Q: The target is a DnaD family protein from Mesoplasma lactucae: MCDNFYIRENGVIFNVLIELLHNGVINKETFLLQNYKKIGLNENQVIIILSVLKRCENNDKTYITPELFAPYMTIPLDAISDEIDDLVEKGLVKVTSKNLIFDGVYEAIAIKLEIEREQQEGEEFIAKLNANLQENISYEDLAYLKTLLATGYSREKILKTSKEGQVKTFKDLKNKILNKNAKKPSIIMYDWLND

The starting design is an 85-residue minibinder: MEEKFEKLLELQEAIAKAKNPEELDDLKEEFRREFKKIVKSGQFGAFLKFLKKQIEKDPEFLEYLSDSTLDIMSDVVREVEEEER

The two are predicted to dock like this:
Amino acid sequence: MCDNFYIRENGVIFNVLIELLHNGVINKETFLLQNYKKIGLNENQVIIILSVLKRCENNDKTYITPELFAPYMTIPLDAISDEIDDLVEKGLVKVTSKNLIFDGVYEAIAIKLEIEREQQEGEEFIAKLNANLQENISYEDLAYLKTLLATGYSREKILKTSKEGQVKTFKDLKNKILNKNAKKPSIIMYDWLND
Amino acid sequence: MEEKFEKLLELQEAIAKAKNPEELDDLKEEFRREFKKIVKSGQFGAFLKFLKKQIEKDPEFLEYLSDSTLDIMSDVVREVEEEER
Repeated sequence: MCDNFYIRENGVIFNVLIELLHNGVINKETFLLQNYKKIGLNENQVIIILSVLKRCENNDKTYITPELFAPYMTIPLDAISDEIDDLVEKGLVKVTSKNLIFDGVYEAIAIKLEIEREQQEGEEFIAKLNANLQENISYEDLAYLKTLLATGYSREKILKTSKEGQVKTFKDLKNKILNKNAKKPSIIMYDWLND
Repeated sequence: MEEKFEKLLELQEAIAKAKNPEELDDLKEEFRREFKKIVKSGQFGAFLKFLKKQIEKDPEFLEYLSDSTLDIMSDVVREVEEEER
């Protein structure tokens, strides 16, 4: 199956996090309650999703209709239907003949969490690198780093190198990285390092 | 035997409790190595079932399932898949 194929495009956390949710290691209800705002769900939509999850847990009927939710919600039946339509329009829910499928909700949350993690990791990486060097990296230095990372070079290796020897500036760091690669020749690494 | 799974749980707890950066880095590297063995031997699914049982017995253990250990697991799965390609 292609679940592992999504790791790169949907982020590393997405694949493992979805497996943890599917296997029940992470409680679906708690996870939803902690994260629903990140993808723009309102509380009525959360109640609908929780109601379906609870029925599945109790082996209740699989026939899910808006009328099922009306006794538990403060909004009228037509508003419940509108909330479900909104979820479908956003691609978060799929309606089958007898059921509501909410996998898209958890996938959307996982994507949002991955985006947030990548942004935070990028900011932390730059902050650590600036702290290790005696100067803040320039816009041009950032562009070089983005190119280096795109080839698969790890942030951890760059940070380790920034702490070695007499590395004080970004130029020192770049020269040290180039020197290490020259001692361990790699056809892939050689291509992008050659101007 | 579940001994290798218990080792991973001990490492997760130790990572959550680590007090200095050098200790934390060493623990993360050890967790990465041990988890990679589990993935390479096709035991990731079995480990998740074991982890679920542990959390059912001790719900506090869910707090040890940190973002950093989730990141390590995701990285390792990707690495093993790329190596086997």

What is the site like?

A: Target helices supply Val16, Leu17, Glu19, Leu20, Asn23, Leu113, Glu114, Arg117 and Lys128, while loops supply Ile13, Phe14, Asn15, Gly24, Val25, Ile26 and Asn27. All structures and binding outcomes here are computed, with no experiment behind them.

Q: The starting design has no reliable pose, so the partners of its Lys52, in helix 3, are unknown. Is K52T bad news for predicted binding?

A: Yes, it's predicted to be bad news, and the starting design stays. The variant has no reliable pose either, so contacts cannot explain the decline.

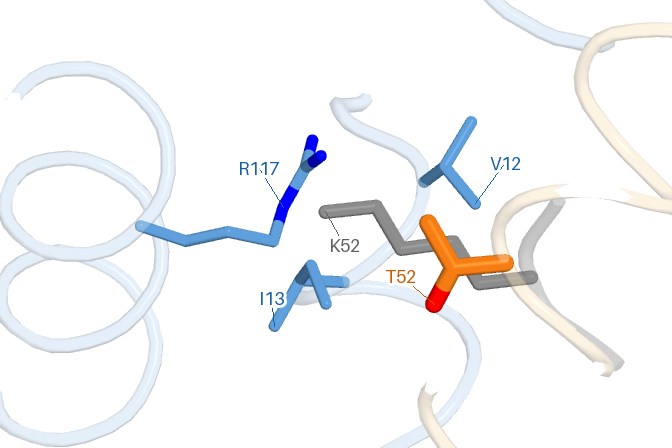
K52T, with the old binder laid onto the new pose, the old side chain gray, the new one orange, and target Val12, Ile13 and Arg117 blue. Dashes in these pictures mark polar contacts in a single prediction; the text follows the consensus of the predictions, so the two can differ.

Q: Binder Leu62, in helix 4, likewise has no known partners. Does L62E make the binder stick better in the model?

A: Yes, it improves predicted binding and becomes the best design so far. A credible pose appears, with Glu62 hydrogen-bonding to the backbone of target Asn27. A polar side chain probably suits this loop edge better than leucine, which cannot make such a bond.

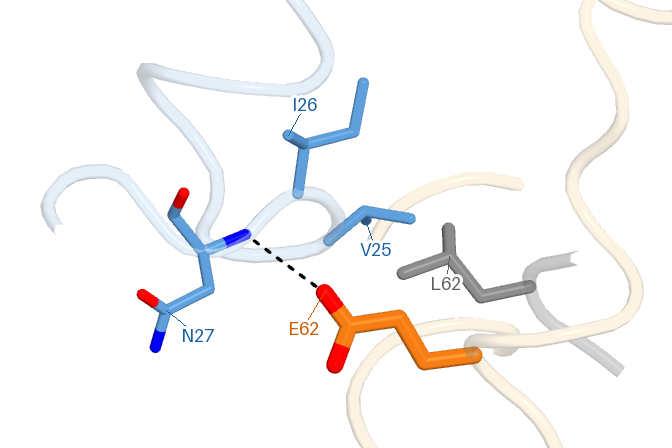
L62E beside target Val25, Ile26 and Asn27.

Q: Ser66, in a binder loop, has no lasting contact with the target. Is the S66T variant expected to bind more poorly than the best design so far?

A: No, predicted binding is comparable, and serine stays. Thr66 finds no partner either. Elsewhere, binder Phe44 loses target Ile13, binder Ile55 loses target Val25, and the binder's Glu62 hydrogen bond disappears. Binder Asp75 also nears the like-charged target Glu121. The contacts don't explain why this costs so little.

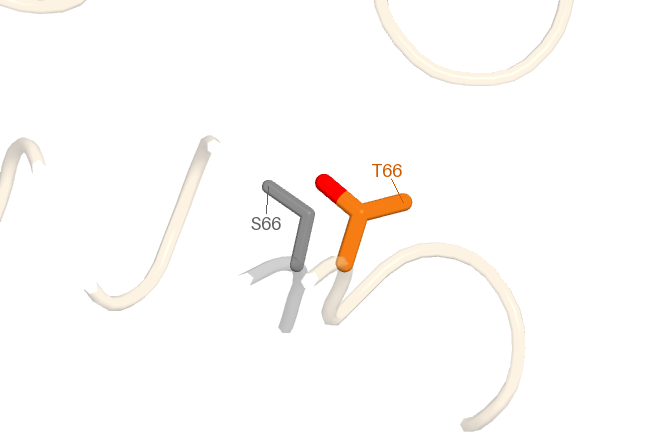
S66T, with no target residue close enough to draw.

Q: Glu60, in binder helix 4, also lacks a regular partner. Which label fits E60Q: beneficial, detrimental or neutral?

A: Neutral, by prediction, so it is not kept. Gln60 is equally unengaged. Binder Glu62 loses its hydrogen bond to target Asn27, and binder Asp75 its salt bridge to target Arg117. That hydrogen bond may therefore be only part of why L62E helps.

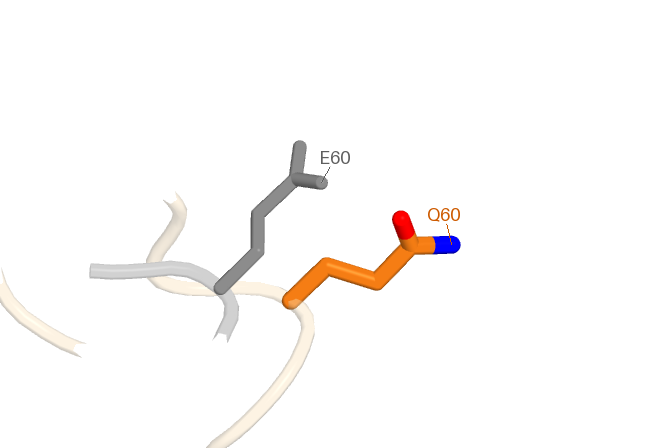
E60Q, with no target residue in drawing range.

Q: In the binder, Ile55 of helix 3 rests against target Val25, Tyr64 of helix 4 has no consistent contact, and Ser74 of helix 5 grazes target Val16. Is I55V+Y64N+S74T bad news for modelled binding?

A: No, the prediction is good news, and all three mutations carry forward. Val55 still meets target Val25, Asn64 has no partner, and Thr74 brushes target Val16, Glu114 and Arg117. Binder Glu62 now nestles against target Ile26 and Asn27. A closer fit along that loop may be the benefit, but no single mutation can take the credit.

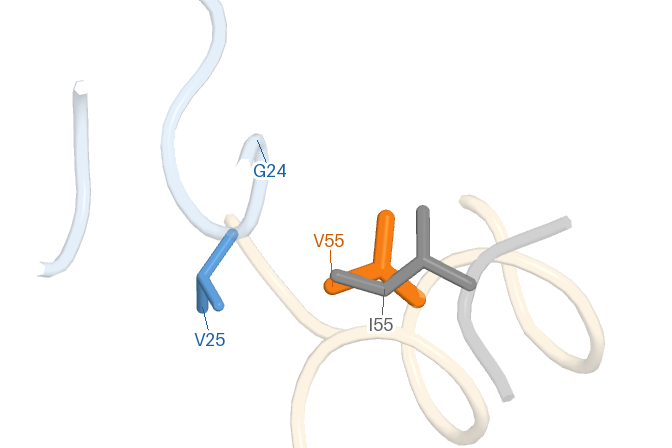
I55V beside target Gly24 and Val25.

Q: Arg85, the binder's last residue, has no stable hold on the target. Is R85S predicted to make the binder stick better?

A: No, computed binding stays roughly where it was, and arginine remains. Ser85 makes no lasting contact either, so this end probably lies outside the interface.

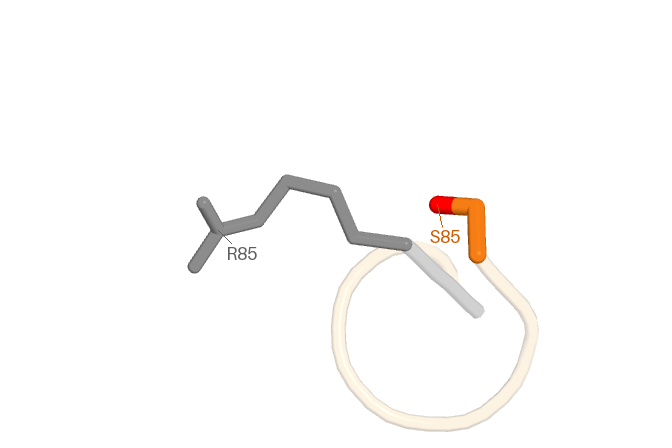
R85S, with no target residue near enough to show.

Q: Phe44, in binder helix 3, lies against target Ile13, Val16 and Glu19. Is it true that the F44M variant binds more poorly in the model?

A: Yes, predicted binding is weaker, so phenylalanine stays. Met44 only skims target Val16. The broad, rigid ring seems to cover this patch in a way that a slender, flexible side chain cannot, even though both are hydrophobic.

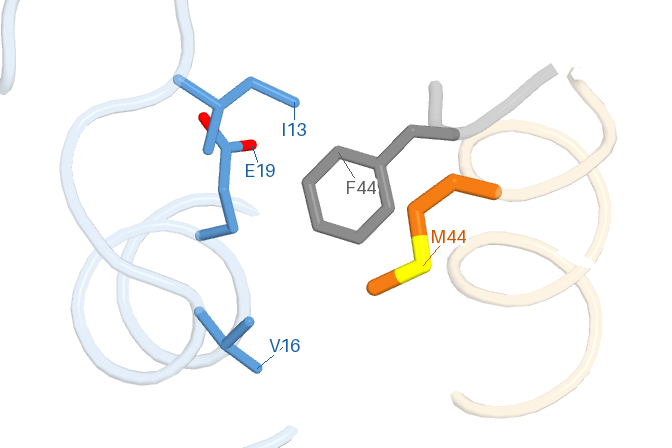
F44M beside target Ile13, Val16 and Glu19.

Q: Glu13, in binder helix 1, has no persistent target contact. Is E13A beneficial, detrimental or neutral?

A: The prediction is neutral, and the mutation is left behind. Ala13 also has no partner, so removing the charge apparently takes nothing from the interface.

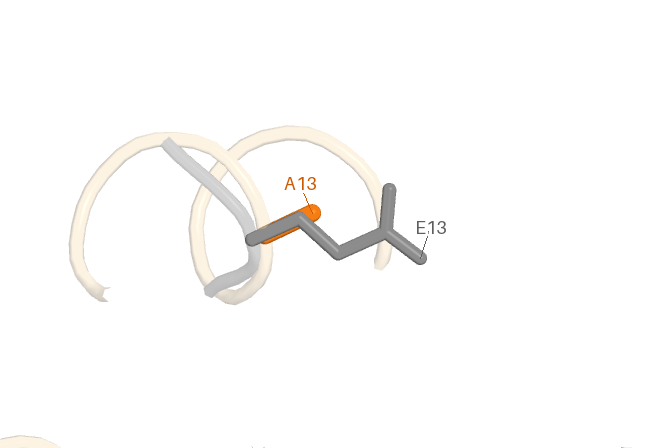
E13A, with the old binder laid onto the new pose and no target residue close enough to draw.

Q: Leu51, in binder helix 3, leans on target Val25. Is L51E bad news for predicted binding?

A: No, it's predicted to be neither good nor bad, and leucine stays. Glu51 still meets target Val25, perhaps through the nonpolar stem of its side chain. Binder Leu65 gains packing against target Leu20 and Ile26, while binder Val55 and Glu62 lose theirs against target Val25 and Asn27, respectively. These shifts may cancel out.

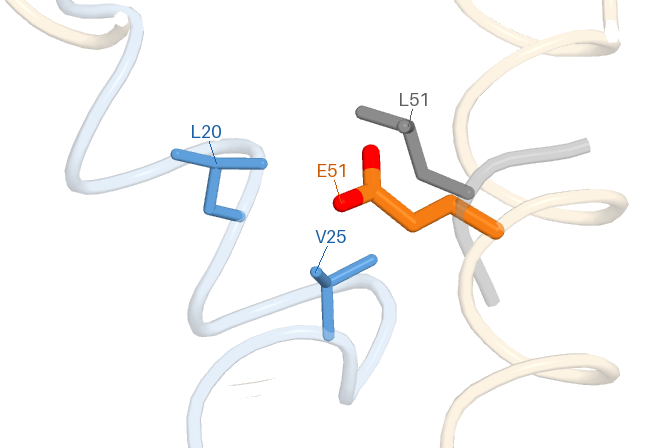
L51E beside target Leu20 and Val25.

Q: Leu70, in binder helix 5, only just reaches target Leu20. Does L70I make the modelled binder stick better?

A: Yes, it improves predicted binding and joins the best design so far. Ile70 now sits snugly against target Leu20. Isoleucine is the same size as leucine but branches nearer the backbone, so the gain probably comes from shape.

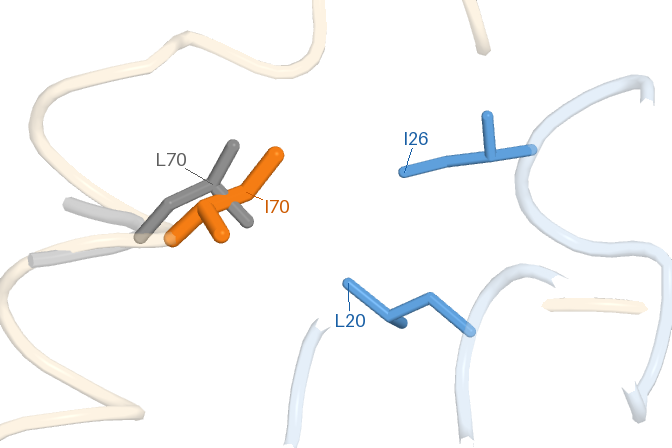
L70I beside target Leu20 and Ile26.

Q: Binder Lys52 now rests on target Gly24. Is the K52R variant expected to bind more poorly than the best design so far?

A: No, predicted binding is comparable, and lysine remains. Arg52 keeps that contact and adds a hydrogen bond to the backbone of target Gly24, without clear benefit. Given threonine's earlier result, a long, positive side chain may suit this position, though that comparison involves the starting design.

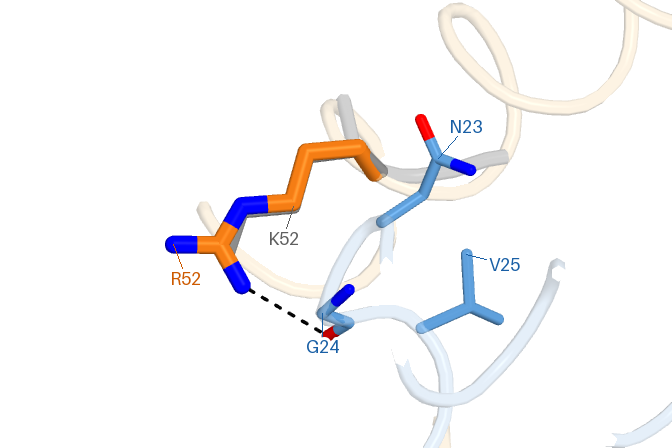
K52R beside target Asn23, Gly24 and Val25.

Q: Binder Thr74 lightly touches target Val16 and Arg117. Which label does T74L get: beneficial, detrimental or neutral?

A: Detrimental, in the prediction, so threonine stays. Leu74 presses against target Val16, but binder Ile70 loses its packing with target Leu20. The bulkier side chain may prop helix 5 away from the surface, improving its own contact at a neighbor's expense.

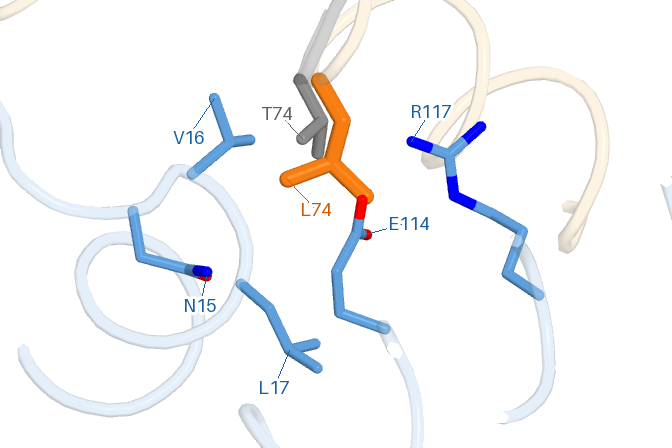
T74L among target Asn15, Val16, Leu17, Glu114 and Arg117.

Q: Val77, in binder helix 5, sits against target Ile13 and Val16. Is V77A bad news for computed binding?

A: No, the prediction is neither good nor bad, and valine is retained. Ala77 keeps target Ile13 but no longer reaches Val16, which suggests that the lost contact contributes little.

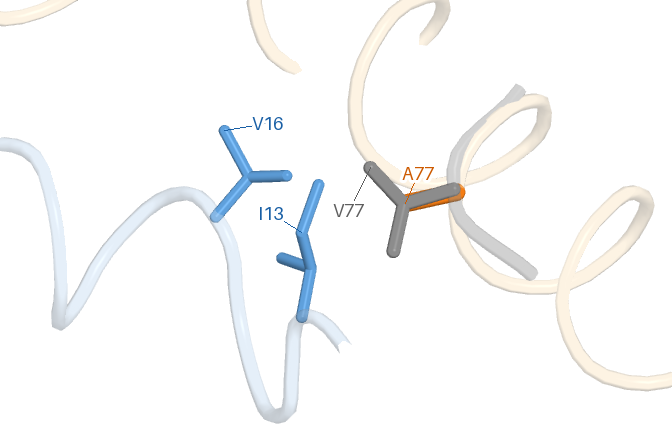
V77A beside target Ile13 and Val16.

Q: Further along that helix, binder Glu81 grazes target Ile13. Is E81N expected to make the binder stick better?

A: No, predicted binding hardly moves, and glutamate stays. Asn81 makes the same glancing contact, so charge seems unimportant at this edge.

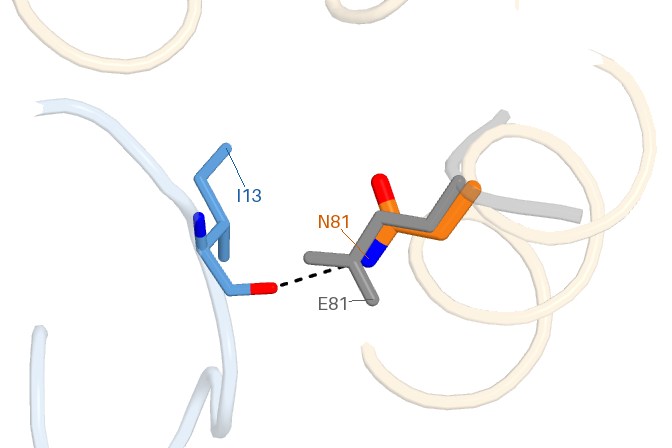
E81N beside target Ile13.

Q: Asp71, in binder helix 5, lies against target Arg117 and forms a salt bridge with it. Is it true that the D71G variant binds more poorly in the model?

A: No, it is predicted to bind more strongly, and the mutation is kept. The backbone of Gly71 hydrogen-bonds to target Arg117. Binder Ile70 gains target Val16 and Leu17, and binder Asp25, in helix 2, forms a salt bridge with target Lys128. Binder Val77 loses target Val16, while binder Arg78 is no longer close to the like-charged target Arg117. Glycine usually destabilizes helices, but here removing the side chain may let helix 5 settle closer.

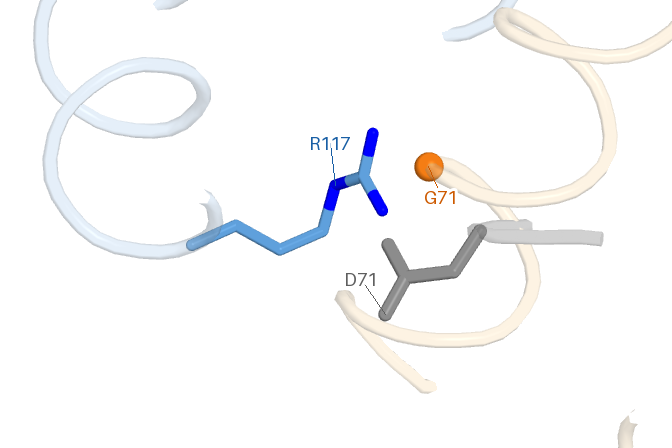
D71G beside target Arg117.

Q: Leu48, in binder helix 3, brushes target Glu19, Leu20, Asn23 and Val25. Binder Leu51 rests on target Val25, and binder Val77 now on target Phe14. Is L48K+L51F+V77I beneficial, detrimental or neutral?

A: Strongly detrimental, by prediction, and none of the three is kept. The variant has no trustworthy pose from which to read contacts. Lysine might bring charge into a largely nonpolar patch, or the larger Phe51 and Ile77 might crowd the interface, but their effects cannot be separated.

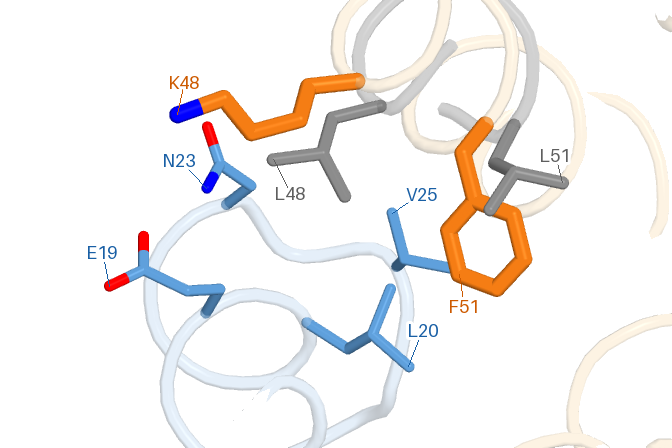
L48K+L51F, with the variant laid onto the earlier design's pose, beside target Glu19, Leu20, Asn23 and Val25.

Q: Which design is best overall?

A: The one carrying I55V+L62E+Y64N+L70I+D71G+S74T, which has a confidently modelled interface and far better predicted binding than the start: MEEKFEKLLELQEAIAKAKNPEELDDLKEEFRREFKKIVKSGQFGAFLKFLKKQVEKDPEFEENLSDSTIGIMTDVVREVEEEER

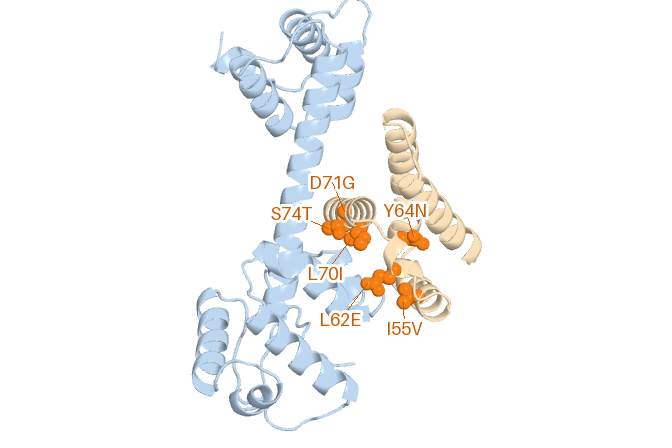
The whole final complex, with the target pale blue, the binder pale orange, and side chains that differ from the start as orange spheres.

Q: What does this target want from a binder?

A: The predictions favor a closely fitted hydrophobic center. Binder position 44 prefers an aromatic ring, which in the final design covers target Phe14 and Val16, and position 70 prefers isoleucine, against target Val16, Leu17 and Leu20. Binder Met73 adds packing on target Val16, binder Val77 on target Phe14, and binder Leu51 and Val55 on target Val25, although position 51 tolerates glutamate and 77 alanine.

Around that center, they favor polar partners. Binder Glu62 meets the target loop at Ile26 and Asn27, the backbone of binder Gly71 engages target Arg117, and the compact binder Thr74 hydrogen-bonds to the backbone of target Val16. Binder Asp25, Asp75 and Arg78 pair with target Lys128, Arg117 and Glu114, respectively, though no mutation tests them directly.

The predictions argue against methionine at binder position 44, threonine at 52, leucine at 62 or 74, and L48K+L51F+V77I together. They appear to reward side chains that let the whole surface fit, even at the cost of an individual salt bridge.